Researcher: The target is the acetolactate synthase 3 regulatory subunit domain protein from Sphingomonadales.

Target sequence: MSHRLEIDFAMNEGAVLRMIGLVERRGFEVRGIRMTEAGDGRGALALDLRPRDAGRNLGIVAGHLQRLYDVEAVCCFSPEPTQGTVQ

Starting minibinder: DNNPYALFDEDEDEEVTEEEVEWLFRIAKLMIAGAREQEPKIAIKTLELILKLMEELAKKMRKKFKKGFYAHIYEILKKNIEKLIEKLKKAL

Folding the sequences together gives this model.
């Protein structure tokens, strides 16, 4: 199980790089990128991630992503937390 | 806190740095790898998006790196992506 983000977004110019840049600035290394077209100018971005430091919280990054104009929805998947920090 | 990941953020006036160019090449490589795992129609769209991102970078590079190492690497990568798109279109 690894850290992953699945992001639904409007395919505006620069949106993909903004999302990836935000994720890496927040301490997660992007290790894999897949993108699919969802129609009507929307896309789905799947990112495989590795935290650069212990204690990084992917849910916090998902919250930051949610604030971007381009982003419609964010799902995050983490191998832990041991507590009810699920999102 | 140098932010090379802000390359395509809003109205940045700064010229592209070597670190930002290297970051983009790394991201493009990952996107190409991901595209190879996808259906040809999806892969073509992903590769075309990568080319558009590279064209935006190329405009900024012309201001600073008119004829240099990164300009040559950029052209090689662009040609490889275009060849891959042609190959995928034939597979449709």
């Amino acid at each position: 199980m690894s850290h992953r983000l699945e992001i639904d977004f409007a395919m505006n110019e620069g949106a993909v790089l903004r999302m990836i840049g935000l994720v890496e600035r927040r301490g997660f290394e992007v290790r894999g990128i897949r993108m699919t077209e969802a129609g009507d100018g929307r896309g789905a971005l799947a990112l495989d991630l590795r935290p650069r430091d212990a204690g990084r919280n992917l849910g916090i990054v998902a919250g930051h992503l949610q604030r971007l104009y381009d982003v419609e929805a964010v799902c995050c998947f983490s191998p832990e937390p041991t507590q009810g920090t699920v999102q | 806190d140098n932010n090379p990941y802000a390359l395509f953020d809003e109205d940045e006036d700064e010229e592209v740095t070597e670190e930002e160019v290297e970051w983009l090449f790394r991201i493009a490589k990952l996107m190409i790898a991901g595209a190879r795992e996808q259906e040809p129609k999806i892969a073509i769209k992903t590769l075309e998006l990568i080319l558009k991102l590279m064209e935006e970078l190329a405009k900024k590079m012309r201001k600073k790196f008119k004829k240099g190492f990164y300009a040559h690497i950029y052209e090689i990568l662009k040609k490889n992506i275009e060849k891959l798109i042609e190959k995928l279109k034939k597979a449709l």

Modeller: Every structure and outcome here comes from computation, not from measurement.

Researcher: The first trial is M31K+K45E. Binder M31 rests on target I33, and binder K45 forms a salt bridge with target E37. Does the variant stick better?

Modeller: No, predicted binding is far worse, with no reliable pose. Lysine probably puts charge against a hydrophobic patch, while glutamate could turn attraction into repulsion.

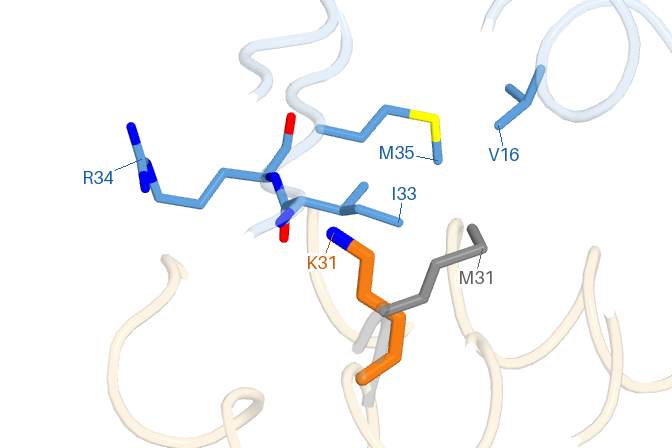
M31K laid onto the earlier pose near target V16, I33, R34 and M35, with the old side chain gray, the new orange and target residues blue. The close-ups each come from a single predicted structure, whose polar contacts are dashed; the description keeps to bonds found in a majority of the models.

Researcher: Binder R26 pairs with target E24 near target R52, and binder L30 lies against target V30, R31 and I33. Would R26F+L30M leave binding unaffected?

Modeller: No, predicted binding drops sharply, and the binder cannot be placed confidently. Phenylalanine cannot keep the salt bridge, and methionine may fit the target's strand less snugly.

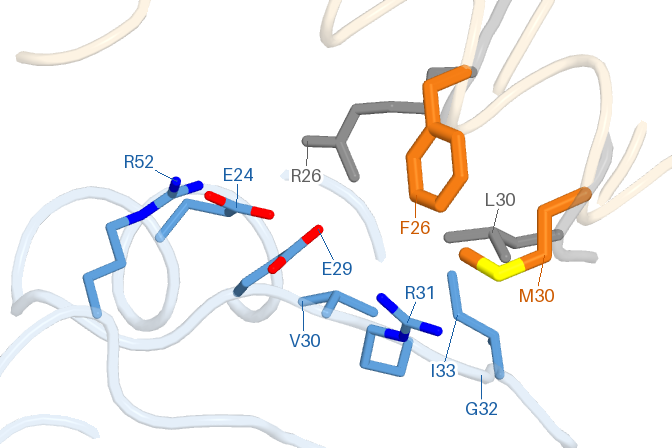
R26F and L30M near target E24, V30, R31, I33 and R52.

Researcher: Binder M31 touches target I33, and binder L53 touches target L17. True or false: M31F+L53M binds less well than the running best.

Modeller: True, much less well in the prediction, with no dependable pose. Both replacements are hydrophobic, so shape may matter here, particularly the rigid ring's bulk.

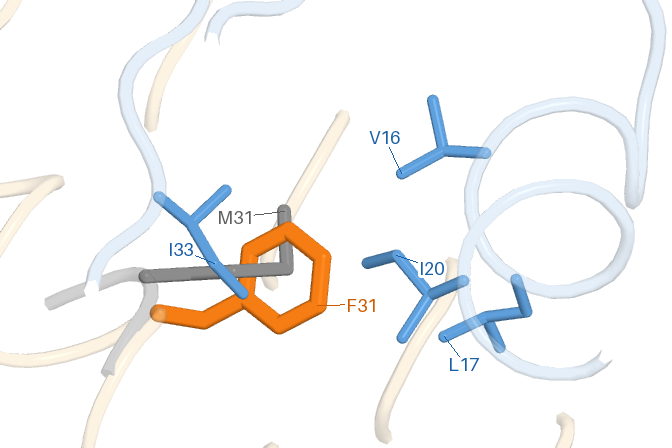
M31F near target V16, L17, I20 and I33.

Researcher: Binder N3 grazes target R25, binder T46 grazes target M35, and binder I81 has no steady contact. How does N3D+T46A+I81V fare?

Modeller: It is predicted to fare worse. The binder sits differently, with A46 against target L17 and I20, while D3 and V81 make no lasting contact. The new arrangement may fit less well, but its cause is unclear.

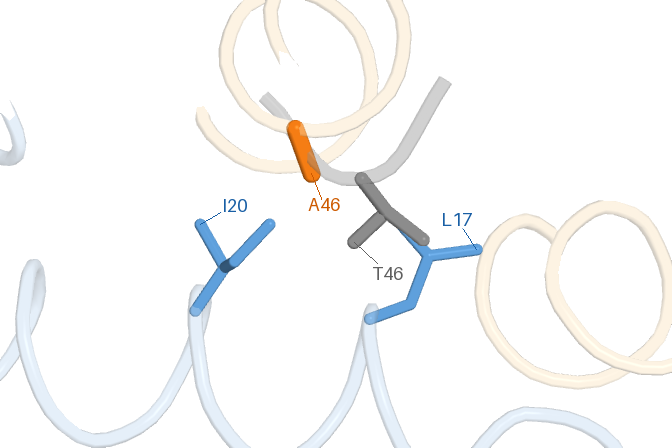
T46A near target L17 and I20, with the old binder laid onto the new pose.

Researcher: R26Q+E37K changes the binder's partner for target E24, along with binder E37, which brushes target R34. Should I worry about binding?

Modeller: Yes, it is predicted to worsen greatly, and no convincing pose emerges. Glutamine lacks the charge for a salt bridge, and lysine may repel target R34.

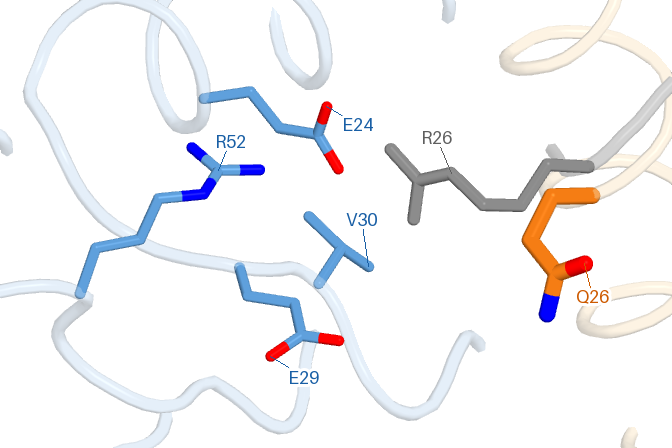
R26Q near target E24, E29, V30 and R52.

Researcher: Binder E19 has no steady contact, and binder L53 leans on target L17. Does E19D+L53I improve binding?

Modeller: Yes, predicted binding improves, making this the running best. D19 stays clear, while I53 reaches target V16, L17 and M35. Binder R26 gains a hydrogen bond to target V30's backbone, and binder I27 and M31 add contacts with target I33 and M35, respectively. Binder Y5, F8 and W23 each lose a contact. Isoleucine's branching may seat the helices better, though its effect is not isolated.

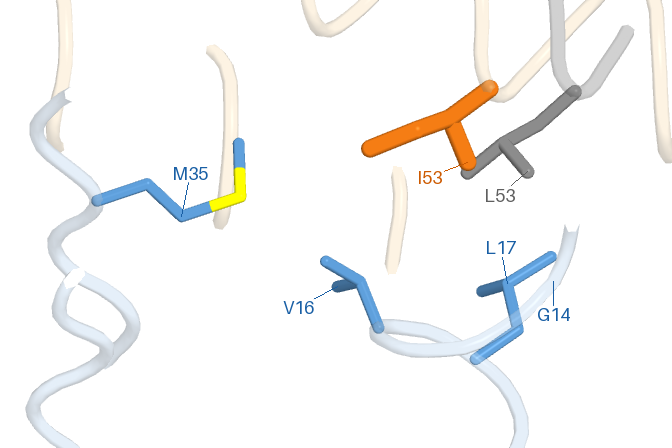
L53I near target G14, V16, L17 and M35.

Researcher: Binder L30 covers target V30, R31 and I33, and binder I53 meets target V16, L17 and M35. Is binding indifferent to L30H+I53V?

Modeller: No, it is expected to fall steeply, and the pose becomes uncertain. Histidine brings polarity to a packing site, and the shorter valine may leave a gap.

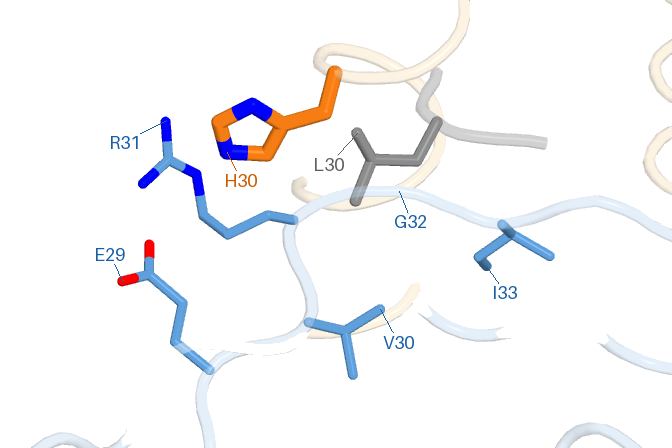
L30H near target V30, R31, G32 and I33.

Researcher: Binder G34 skims target I33 and R34, and binder L57 rests on target L17. True or false: G34Q+L57K weakens binding.

Modeller: True, predicted binding is far weaker, without a trustworthy pose. Glutamine may lack room where glycine sat, and lysine is a poor partner for leucine.

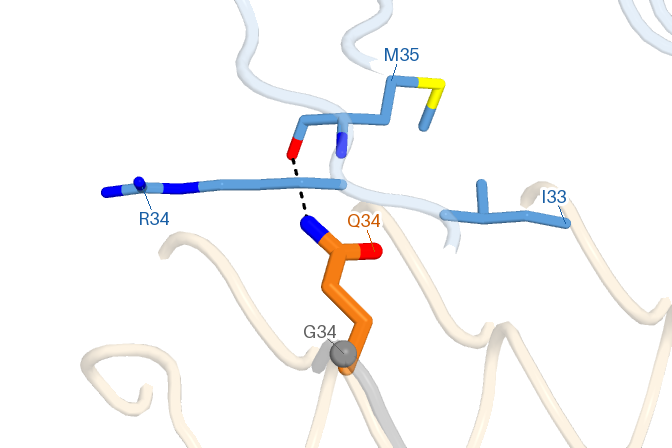
G34Q near target I33, R34 and M35.

Researcher: Neither binder F65, in a loop, nor E86, in the third helix, steadily touches the target. How does F65P+E86K compare?

Modeller: It fares better in the prediction and becomes the running best. Neither new residue engages the target, and binder L57 loses touch with target L17, so contacts do not explain the gain. Proline might stiffen the loop.

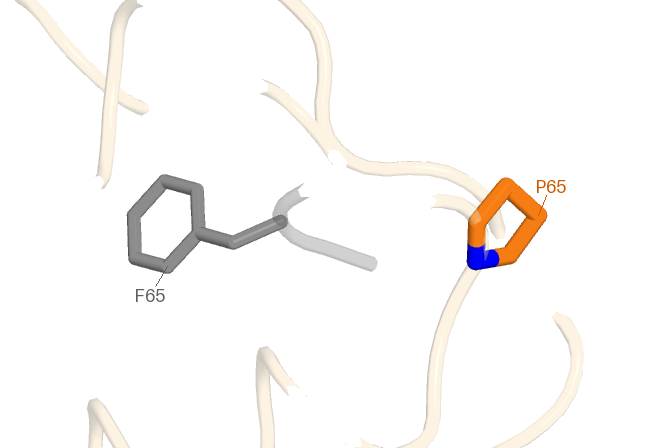
F65P, with the old binder laid onto the new pose and no target residue close enough to draw.

Researcher: Binder R26 holds target E24 and V30, binder I50 touches target M35, and binder E56 touches target E13. Is R26H+I50N+E56D cause for concern?

Modeller: Yes, modelled binding deteriorates badly, leaving no reliable placement. Histidine is short and mostly neutral, asparagine removes hydrophobic packing, and aspartate keeps a negative charge near target E13. Any could contribute.

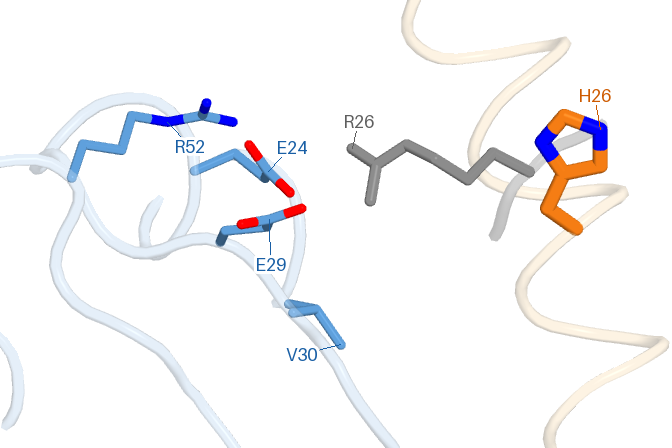
R26H near target E24, E29, V30 and R52.

Researcher: R26A+L49I changes that same arginine and binder L49, which sits against target M11 and M35. Does it bind better?

Modeller: No, predicted binding is far worse. I49 keeps both methionine contacts, but A26 holds nothing. The pose shifts, parting binder L30 from target R31 and binder I50 from target M35. Losing the arginine's polar bonds is the likelier cause.

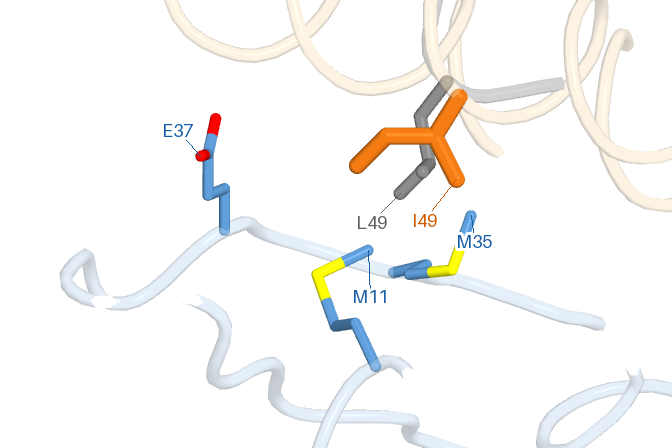
L49I near target M11, M35 and E37.

Researcher: Binder M31 contacts target I33 and M35, and binder L49 contacts target M11 and M35. Would M31L+L49M leave binding as it is?

Modeller: Yes, essentially unaffected in the prediction, so the running best stays. L31 keeps both partners, and M49 extends to target T36 and E37. The pose shifts and binder I50 loses target M35, so gains and losses may cancel.

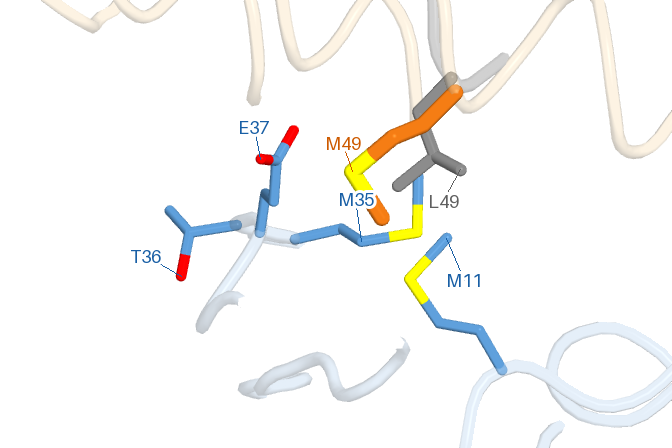
L49M near target M11, M35, T36 and E37.

Researcher: Binder V21 and M54 have no steady target contacts, while binder E56 lies against target E13. True or false: V21A+M54L+E56Q binds less well.

Modeller: False, it is predicted to bind better and becomes the running best. Q56 still touches target E13, A21 and L54 stay clear, and binder W23 loses target G21. Removing a negative charge beside a glutamate plausibly helps, though the other changes may contribute.

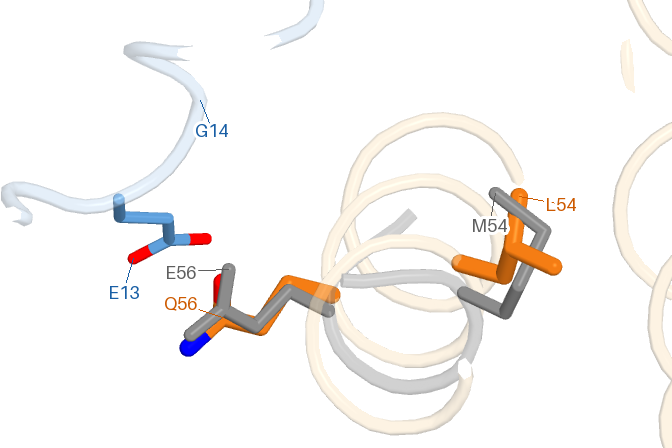
E56Q and M54L, with target E13 and G14.

Researcher: Binder I27 meets target I20 and I33, binder G34 skims target I33 and R34, and binder I53 meets target V16, L17 and M35. How does I27W+G34V+I53F fare?

Modeller: Far worse, by prediction, with no credible pose. All three add bulk, which probably crowds the helices off the target.

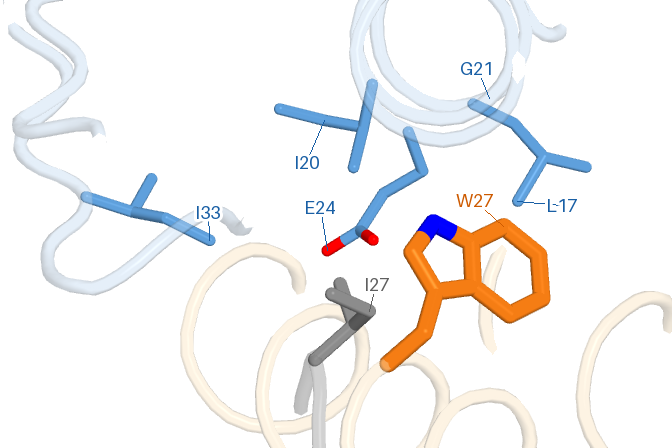
I27W near target L17, I20, G21, E24 and I33.

Researcher: Binder R26 bonds to target E24 and V30, and binder G34 lies just by target I33 and R34. Should R26D+G34M worry me?

Modeller: Yes, expected binding falls heavily, and no pose is convincing. Aspartate would face target E24 with like charge, and methionine may overfill the glycine's space.

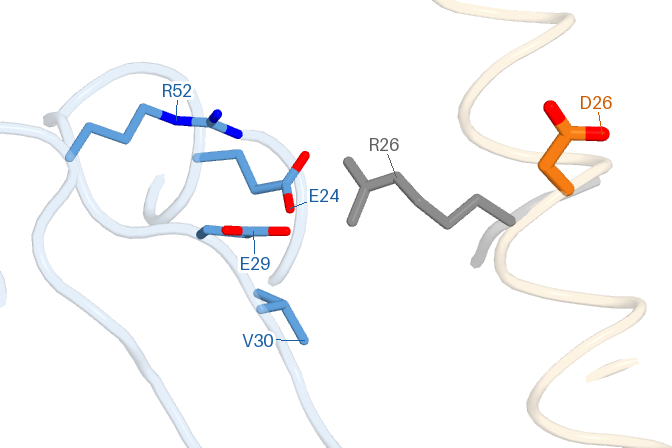
R26D laid onto the earlier pose near target E24, E29, V30 and R52.

Researcher: Binder I27 rests on target I20 and I33, and binder Q38 hydrogen-bonds to target M35's backbone. Does I27P+Q38R strengthen binding?

Modeller: No, predicted binding is much poorer, and the placement is unresolved. Proline probably disrupts the first helix, and arginine may not reproduce glutamine's hydrogen bond.

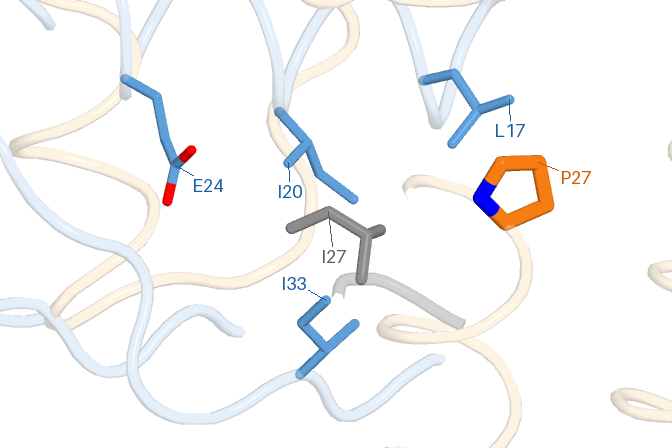
I27P laid onto the earlier pose near target L17, I20, E24 and I33.

Researcher: Binder M31 touches target I33 and M35, and binder T46 only grazes target M35. Is M31L+T46K neutral for binding?

Modeller: No, modelled binding drops greatly, with no dependable pose. Since M31L is tolerated alongside L49M, suspicion falls on lysine, whose length and charge may not fit beside target M35.

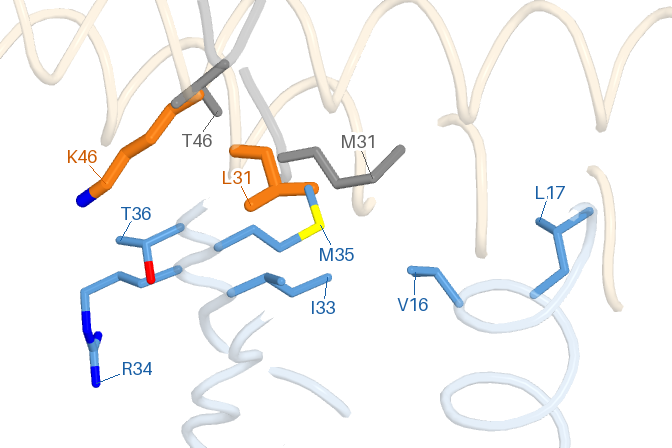
M31L and T46K near target V16, L17, I33, R34, M35 and T36.

Researcher: Binder L30 lies on target V30, R31 and I33, and binder E37 brushes target R34. True or false: L30E+E37L binds less well.

Modeller: True, far less well by prediction, and the pose is uncertain. Glutamate probably suits the nonpolar contacts poorly, while leucine removes a possible attraction to target R34.

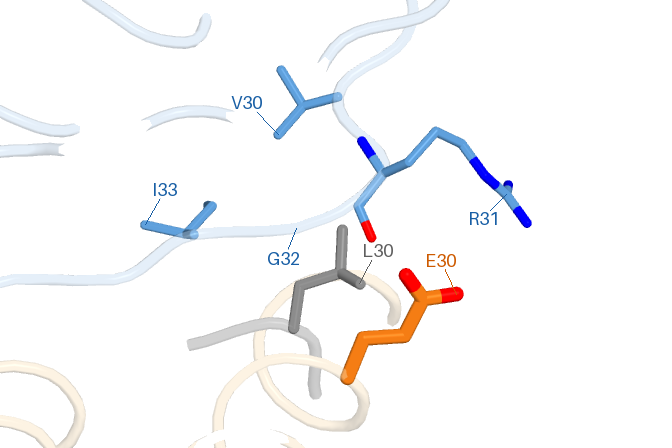
L30E near target V30, R31, G32 and I33.

Researcher: Which design is best overall?

Modeller: The one carrying E19D+L53I, F65P+E86K and V21A+M54L+E56Q, predicted to bind far better than the start.

Final sequence: DNNPYALFDEDEDEEVTEDEAEWLFRIAKLMIAGAREQEPKIAIKTLELILKILEQLAKKMRKKPKKGFYAHIYEILKKNIEKLIKKLKKAL

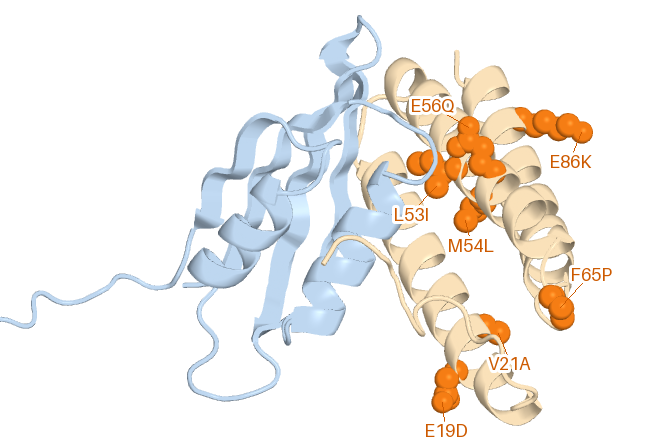
The final complex, with the target pale blue, the binder pale orange and side chains that differ from the start as orange spheres.

Researcher: What does this target want from a binder?

Modeller: The predictions favor medium-sized hydrophobic side chains over target M11, V16, L17, I20, V30, I33 and M35. The binder supplies I27, L30 and M31 from its first helix, and L49, I50, I53 and L57 from its second. Leucine at 31 and methionine at 49 are tolerated together.

Around that patch, the favored design has binder W23 and R26 bonding to target E24, R26 and Q38 bonding to the target's backbone, and neutral Q56 beside target E13. Every variant replacing R26 or G34 is predicted to bind far worse, although changes always come in groups, so individual roles remain inferences.

The predictions argue against charges or new aromatic rings in the hydrophobic patch, bulk at binder positions 34 and 46, proline within the first helix, and like charges facing across the interface.